Interviewer: What surface does this nanobody cover on its target, an arthropod peptide-methionine (R)-S-oxide reductase?

Target sequence: MATSFVVDRENLKQRLTNLQYNVTQNGYTEEPFTGEYNNCNDGGIYSCIVCEQQLFTSETKYESGCGWPAFFDSLDMNKLCFKPDYKKAPRIRTEITCAKCDAHLGHLFENGPKPTGKRYCINSASLKFERFPQQHS

Starting nanobody: QVKLQESGGGLVQPGESLTLSCAVSVRISEYYSTGWYRQAPGKQREMVASINRDGSINYLDSVKGRFTVSRDNTKNTVKLQMNSLKPEDTAIYYCNAVEWDEDDAEVYWGQGTQVTVSS

This is the structural model for those sequences.
Amino acid sequence: MATSFVVDRENLKQRLTNLQYNVTQNGYTEEPFTGEYNNCNDGGIYSCIVCEQQLFTSETKYESGCGWPAFFDSLDMNKLCFKPDYKKAPRIRTEITCAKCDAHLGHLFENGPKPTGKRYCINSASLKFERFPQQHS
Amino acid sequence: QVKLQESGGGLVQPGESLTLSCAVSVRISEYYSTGWYRQAPGKQREMVASINRDGSINYLDSVKGRFTVSRDNTKNTVKLQMNSLKPEDTAIYYCNAVEWDEDDAEVYWGQGTQVTVSS
Repeated sequence: MATSFVVDRENLKQRLTNLQYNVTQNGYTEEPFTGEYNNCNDGGIYSCIVCEQQLFTSETKYESGCGWPAFFDSLDMNKLCFKPDYKKAPRIRTEITCAKCDAHLGHLFENGPKPTGKRYCINSASLKFERFPQQHS
Repeated sequence: QVKLQESGGGLVQPGESLTLSCAVSVRISEYYSTGWYRQAPGKQREMVASINRDGSINYLDSVKGRFTVSRDNTKNTVKLQMNSLKPEDTAIYYCNAVEWDEDDAEVYWGQGTQVTVSS
């Protein structure tokens, strides 16, 4: 844990857009329906924009209508941290951060589809997408 | 709770137009966004057009220039004008409303209306 990814904030400010930096480092939420991957239906892998840890696959992405990318499952729950979020007290939400670099990703809700019943509601600004290779026949 | 009812679907020939209408049971205000989604057989539901809280509009790339979404807050209706229809536009079309509370959302869906464009 202590020997994991070390965040260099000056490097991040140079590498990331202002939105990506504020979402991942300051817990901002991007405006709904504006995110690069909100309407992405391509097959591929979504990774943390900060540390490139793979977090979600397109196969668990679904159209929730909420205006942010939504996944009903993660690739590996050990790659995510779940923290209580008191910002909307007395309502307590579950924040999702990247387990490797602690970048803010979004929130977990319990109103998702089967099989998990969960909605991982994730900012596009926290993600980097890599398409699966296309096969030609 | 918010209820939505779509109308205006039907069977048309390629190149023809349809106007879908969605009646929303509450006043559409700055706390709501609205939109149209579609689901073709064997495919996942996809966003077609949306109107955000601030009035900004987004379209699926394949419908840009052909479809126009609008809302009338005094009549609590959302409309989708679909021009130059193609067989690949065949789907069940759903309207939705999203009630915003800062960075949180509740989503309400209609029952859907079928649009079929003959091949």

Designer: Mostly loops, including the target's nonpolar Pro32, Phe33 and Trp68, its small Gly65 and Cys66, and a basic cluster around Lys88, Arg91 and Arg93. The binder's CDR3 loop makes most of the contacts. Numbering is sequential along each chain and follows no antibody scheme. Every structure and outcome here is a computed prediction, with no laboratory measurement behind it.

Interviewer: Call the best design so far the reference. Is the interaction likely to be reinforced by N52G with N96K?

Designer: No, likely undermined, so the starting design stays. In CDR2, Asn52 hydrogen-bonds to the backbone of target Pro32, while Asn96 in CDR3 only grazes target Gly65. The mutant cannot be placed reliably. Losing the hydrogen bond may matter, but so may adding a long, charged lysine.

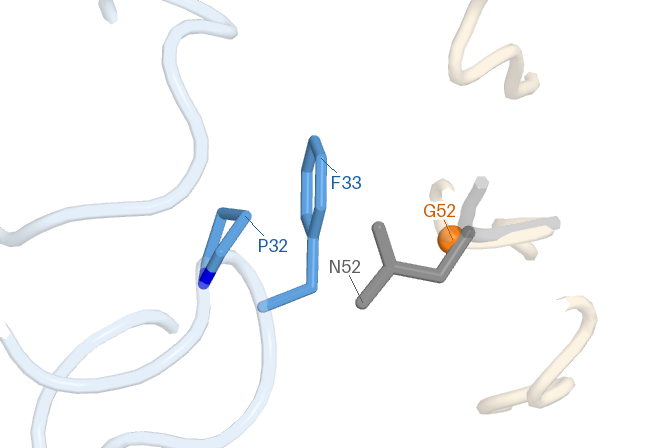
N52G laid onto the earlier design's pose, with the old side chain gray, the new residue orange, and target Pro32 and Phe33 blue. Here and below, any dashes link polar atoms that lie close in one sampled model; the description keeps to bonds found in a majority of the models.

Interviewer: What is your best estimate for N52W with D104N: is binding strengthened, weakened or preserved?

Designer: Weakened, by this estimate, and neither change is kept. A bulky ring replaces the binder's Asn52, and its Asp104 loses the charge that pairs with target Arg91. No dependable pose emerges, and either change could be responsible.

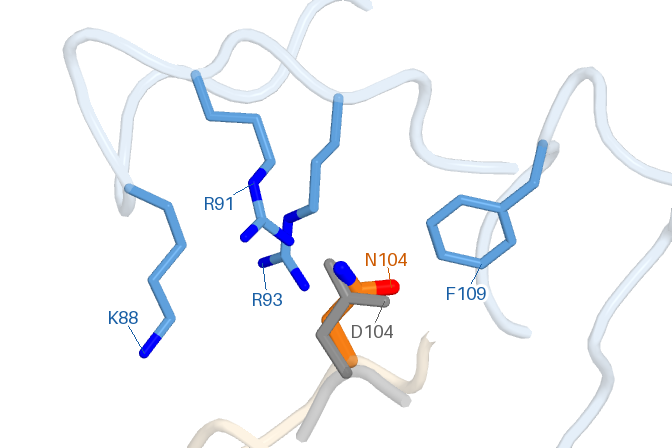
D104N with target Lys88, Arg91, Arg93 and Phe109.

Interviewer: Does D104E with E106D weaken or strengthen predicted binding?

Designer: It strengthens it in the prediction, and this mutant becomes the reference. The binder's Glu104 keeps the salt bridge to target Arg91 and also rests against target Phe109, plausibly thanks to its extra methylene. Binder Ala105 now meets target Cys66. Position 106 has no consistent contact either way, though it could contribute indirectly.

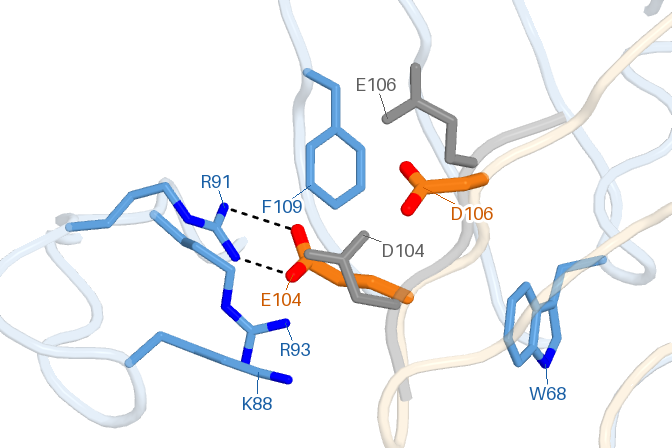
D104E and E106D with target Lys88, Arg91, Arg93 and Phe109.

Interviewer: Does the mutant with I57T and W100I show enhanced predicted affinity over the reference?

Designer: Yes, enhanced as modelled, and both changes carry forward. The binder's Trp100 lies against target Pro32, Phe33 and Trp68 and hydrogen-bonds to the Cys66 backbone. Ile100 keeps only Pro32, while binder Val98 gains target Phe33. Position 57 in CDR2 makes no lasting contact before or after. The contacts do not readily explain the gain.

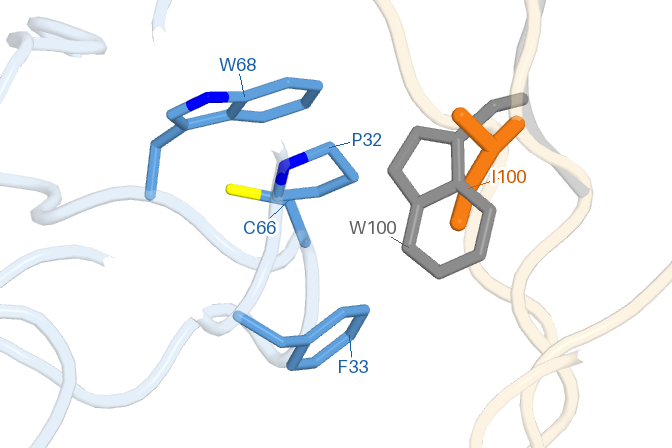
W100I with target Pro32, Phe33, Cys66 and Trp68.

Interviewer: Is D103E expected to retain, exceed or fall short of the reference's binding?

Designer: It is expected to fall far short, so the binder keeps Asp103. That aspartate sits against target Thr29 and forms salt bridges with Lys88 and Arg93. Glutamate loses those bridges and merely brushes target Thr29, Trp68, Arg93 and His107. New contacts with target Phe33 and Gly65 do not compensate. The charge is unchanged, so the trouble is probably where the longer side chain puts it.

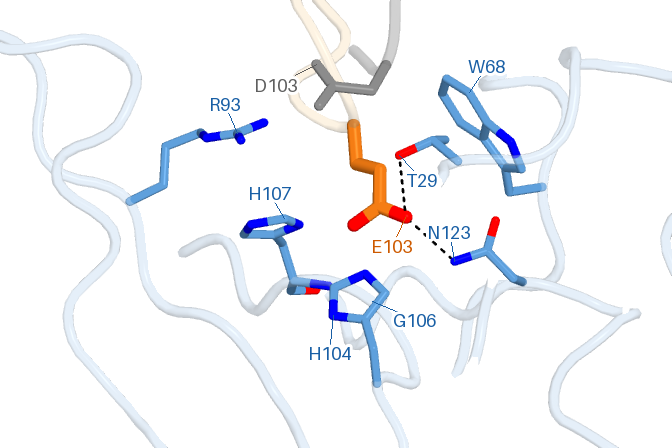
D103E with target Thr29, Trp68, Arg93 and His107.

Interviewer: With D101V and D103G, is the binder predicted to become less sticky?

Designer: Yes, far less sticky by prediction, and both are dropped. The binder's Asp101 holds target Lys88 through a backbone hydrogen bond and a salt bridge, while Asp103 pairs with Lys88 and Arg93. The mutant has no convincing placement. Removing both acids may leave the basic cluster poorly matched, and glycine may loosen the loop.

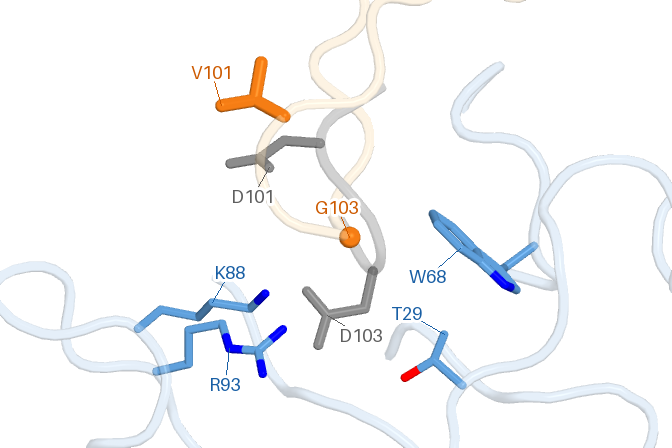
D101V and D103G with target Thr29, Trp68, Lys88 and Arg93.

Interviewer: Is D103Q with A105G likely to reinforce the interaction?

Designer: No, it is likely left about as it is, and the reference stands. Gln103 gives up the salt bridges but nestles among target Thr29, Trp68, Phe109 and Cys121, with hydrogen bonds to His107, Arg119 and the Cys121 backbone. Binder Gly105 trades alanine's contact with target Cys66 for a backbone hydrogen bond to Asn111. These bonds may offset the lost charge, so an acid at 103 appears dispensable in this pairing.

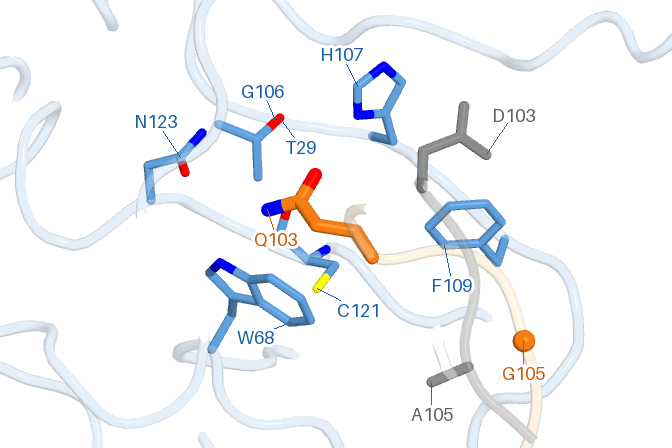
D103Q and A105G, the old binder laid onto the new pose, with target Thr29, Trp68, His107, Phe109 and Cys121.

Interviewer: By your estimate, does S33G with D103Y strengthen, weaken or preserve binding?

Designer: It weakens it greatly, by this estimate, and neither is kept. The binder's Ser33, in CDR1, touches the target's Phe33. Glycine removes that side chain, while tyrosine puts a large neutral ring where Asp103 makes its salt bridges. With no trustworthy pose, their effects cannot be separated.

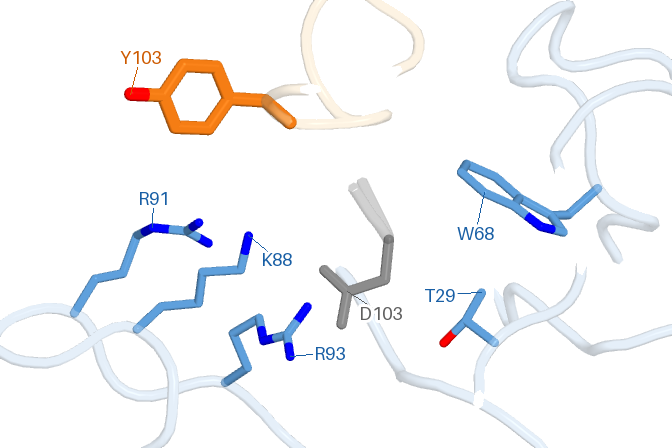
D103Y laid onto the earlier design's pose, with target Thr29, Trp68, Lys88 and Arg93.

Interviewer: Does V98T with V107Y weaken or strengthen modelled binding?

Designer: Modelled binding weakens sharply, so both CDR3 valines stay. Val98 lies against target Phe33 and Val107 against target Gly65 and Cys66, whereas the mutant finds no settled position. Threonine brings a hydroxyl to a nonpolar contact, and tyrosine may be too large so near the target's backbone.

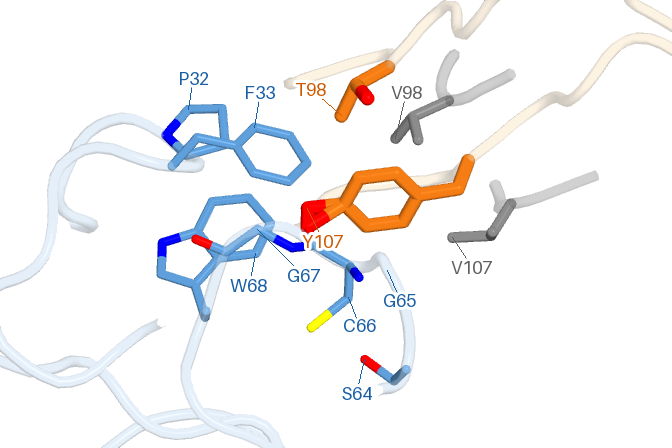
V98T and V107Y with target Phe33, Gly65 and Cys66.

Interviewer: Does E102V with V107S enhance computed affinity over the reference?

Designer: No, computed affinity is much diminished, and the reference holds. The binder's Glu102 only skims target Trp68, so I suspect the loss of Val107's nonpolar cover over target Gly65 and Cys66. But the mutant's pose is uncertain, and removing the acid could also matter.

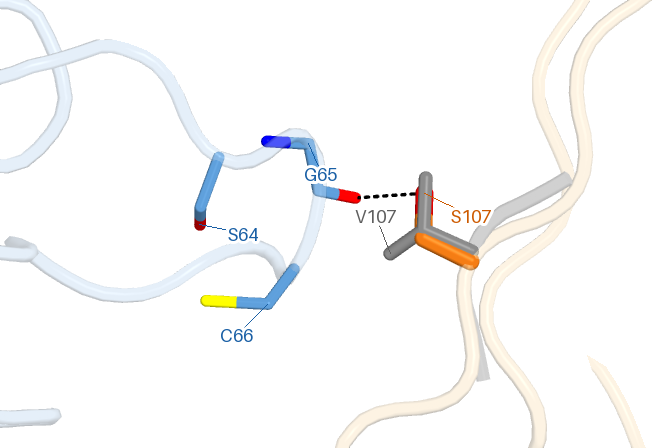
V107S with target Ser64, Gly65 and Cys66.

Interviewer: Does S33A retain, exceed or fall short of the reference's predicted binding?

Designer: It is predicted to exceed it, and becomes the reference. Like serine, the binder's Ala33 touches target Phe33. Its neighbour Tyr32 now settles onto target Pro32 and Phe33, and binder Ile100 reaches target Trp68, although binder Glu104 loses some packing against target Arg93. A methyl group probably suits the aromatic ring better than a polar hydroxyl does.

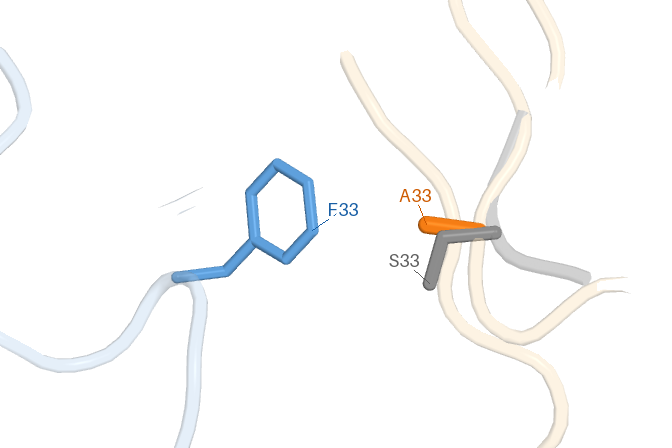
S33A with target Phe33.

Interviewer: With D103M and E104Y, would you expect a less sticky binder?

Designer: Yes, I expect it to be far less sticky, and both are discarded. Met103 fits against a broad target patch including Thr29, Trp68, Phe109 and Cys121. Tyr104 hydrogen-bonds to target Arg91 and still touches Phe109. However, the two acids' salt bridges to target Lys87, Lys88, Arg91 and Arg93 vanish, and binder Tyr32 and Val98 leave target Phe33. The added packing apparently cannot repay those losses.

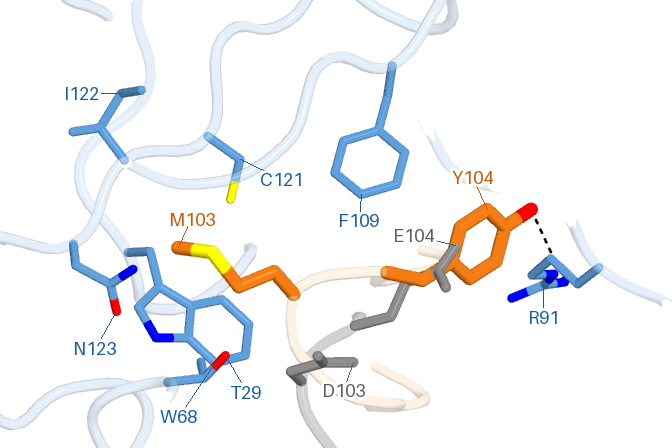
D103M and E104Y with target Thr29, Trp68, Arg91, Phe109 and Cys121.

Interviewer: Is the interaction likely to be reinforced by N52L with D101H?

Designer: Yes, likely reinforced by a wide margin, making this the reference. The binder's Asn52 has no stable contact by this stage, whereas Leu52 leans on target Phe33. His101 loses aspartate's salt bridge to target Lys88 but keeps the backbone hydrogen bond, and framework Met47 gains target Asn39. More nonpolar cover for Phe33 is a plausible cause, though neither change is seen alone.

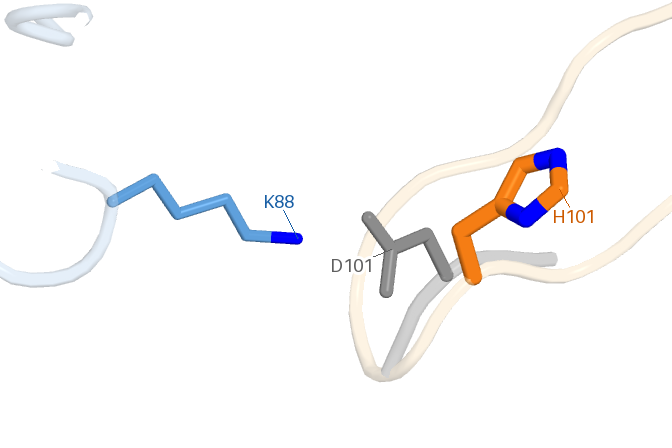
D101H with target Lys88.

Interviewer: What is your estimate for N96R with V107Y: stronger, weaker or preserved binding?

Designer: Much weaker, by this estimate, so neither carries forward. The binder's Asn96 sits at the edge of target Gly65, and Val107 covers Gly65 and Cys66. With both enlarged, no reliable pose results. Crowding seems plausible, as in the other Tyr107 mutant, but each has an accompanying change.

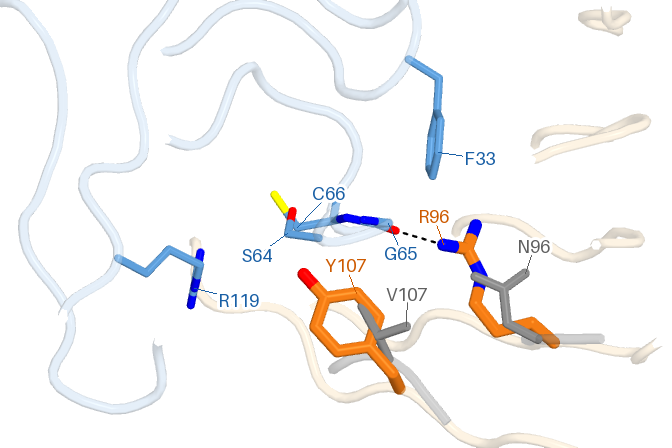
N96R and V107Y with target Ser64, Gly65 and Cys66.

Interviewer: Does A33S weaken or strengthen predicted binding?

Designer: Predicted binding weakens greatly, so the binder keeps Ala33. Serine still touches target Phe33, but binder Tyr32 loses target Pro32 and Phe33, and Met47 loses target Asn39. A salt bridge from binder Arg53 to target Glu31 does not make up for it. This mirrors S33A, suggesting that alanine helps seat the neighbouring tyrosine.

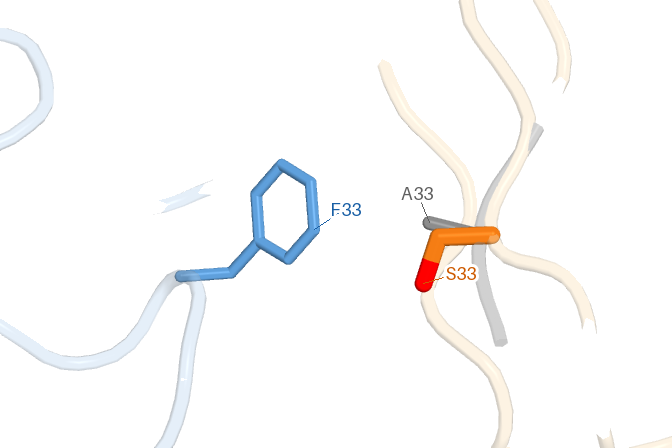
A33S with target Phe33.

Interviewer: Which design comes out best overall?

Designer: The one carrying S33A, N52L, I57T, W100I, D101H, D104E and E106D. It is predicted to bind far better than the start, with a confidently modelled interface.

Its sequence: QVKLQESGGGLVQPGESLTLSCAVSVRISEYYATGWYRQAPGKQREMVASILRDGSTNYLDSVKGRFTVSRDNTKNTVKLQMNSLKPEDTAIYYCNAVEIHEDEADVYWGQGTQVTVSS

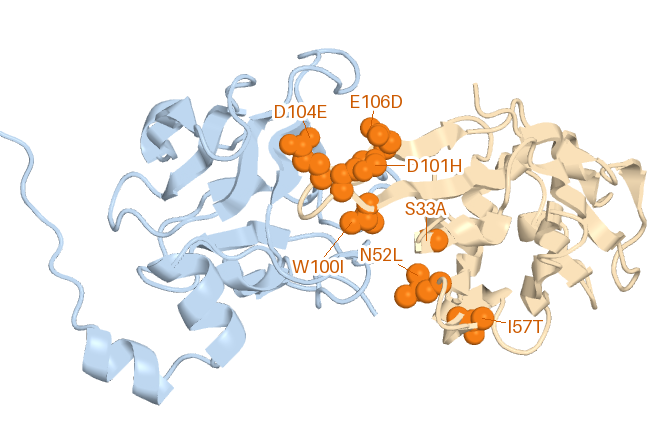
The whole final complex, target pale blue and binder pale orange, with side chains that differ from the start as orange spheres.

Interviewer: What does this target want from a binder?

Designer: The predictions favor nonpolar cover over target Pro32, Phe33 and Trp68, supplied by binder Tyr32, Ala33, Leu52, Val98 and Ile100. Alanine over serine at 33 is the best-supported choice, because it is isolated in both directions.

Facing target Lys88, Arg91 and Arg93, they favor acids of suitable reach: a short Asp103 and a longer Glu104, supported by Glu102 and the backbone of residue 101. Over target Gly65 and Cys66, they favor the binder's compact Ala105 and Val107, flanked by framework Tyr37 and Trp109.

They disfavor glutamate at 103 and, on the evidence of paired changes, bulky or polar replacements for Val107, long basic residues at 96, and removing two CDR3 acids together. Glutamine at 103, paired with Gly105, only breaks even, so aspartate remains the favored choice there.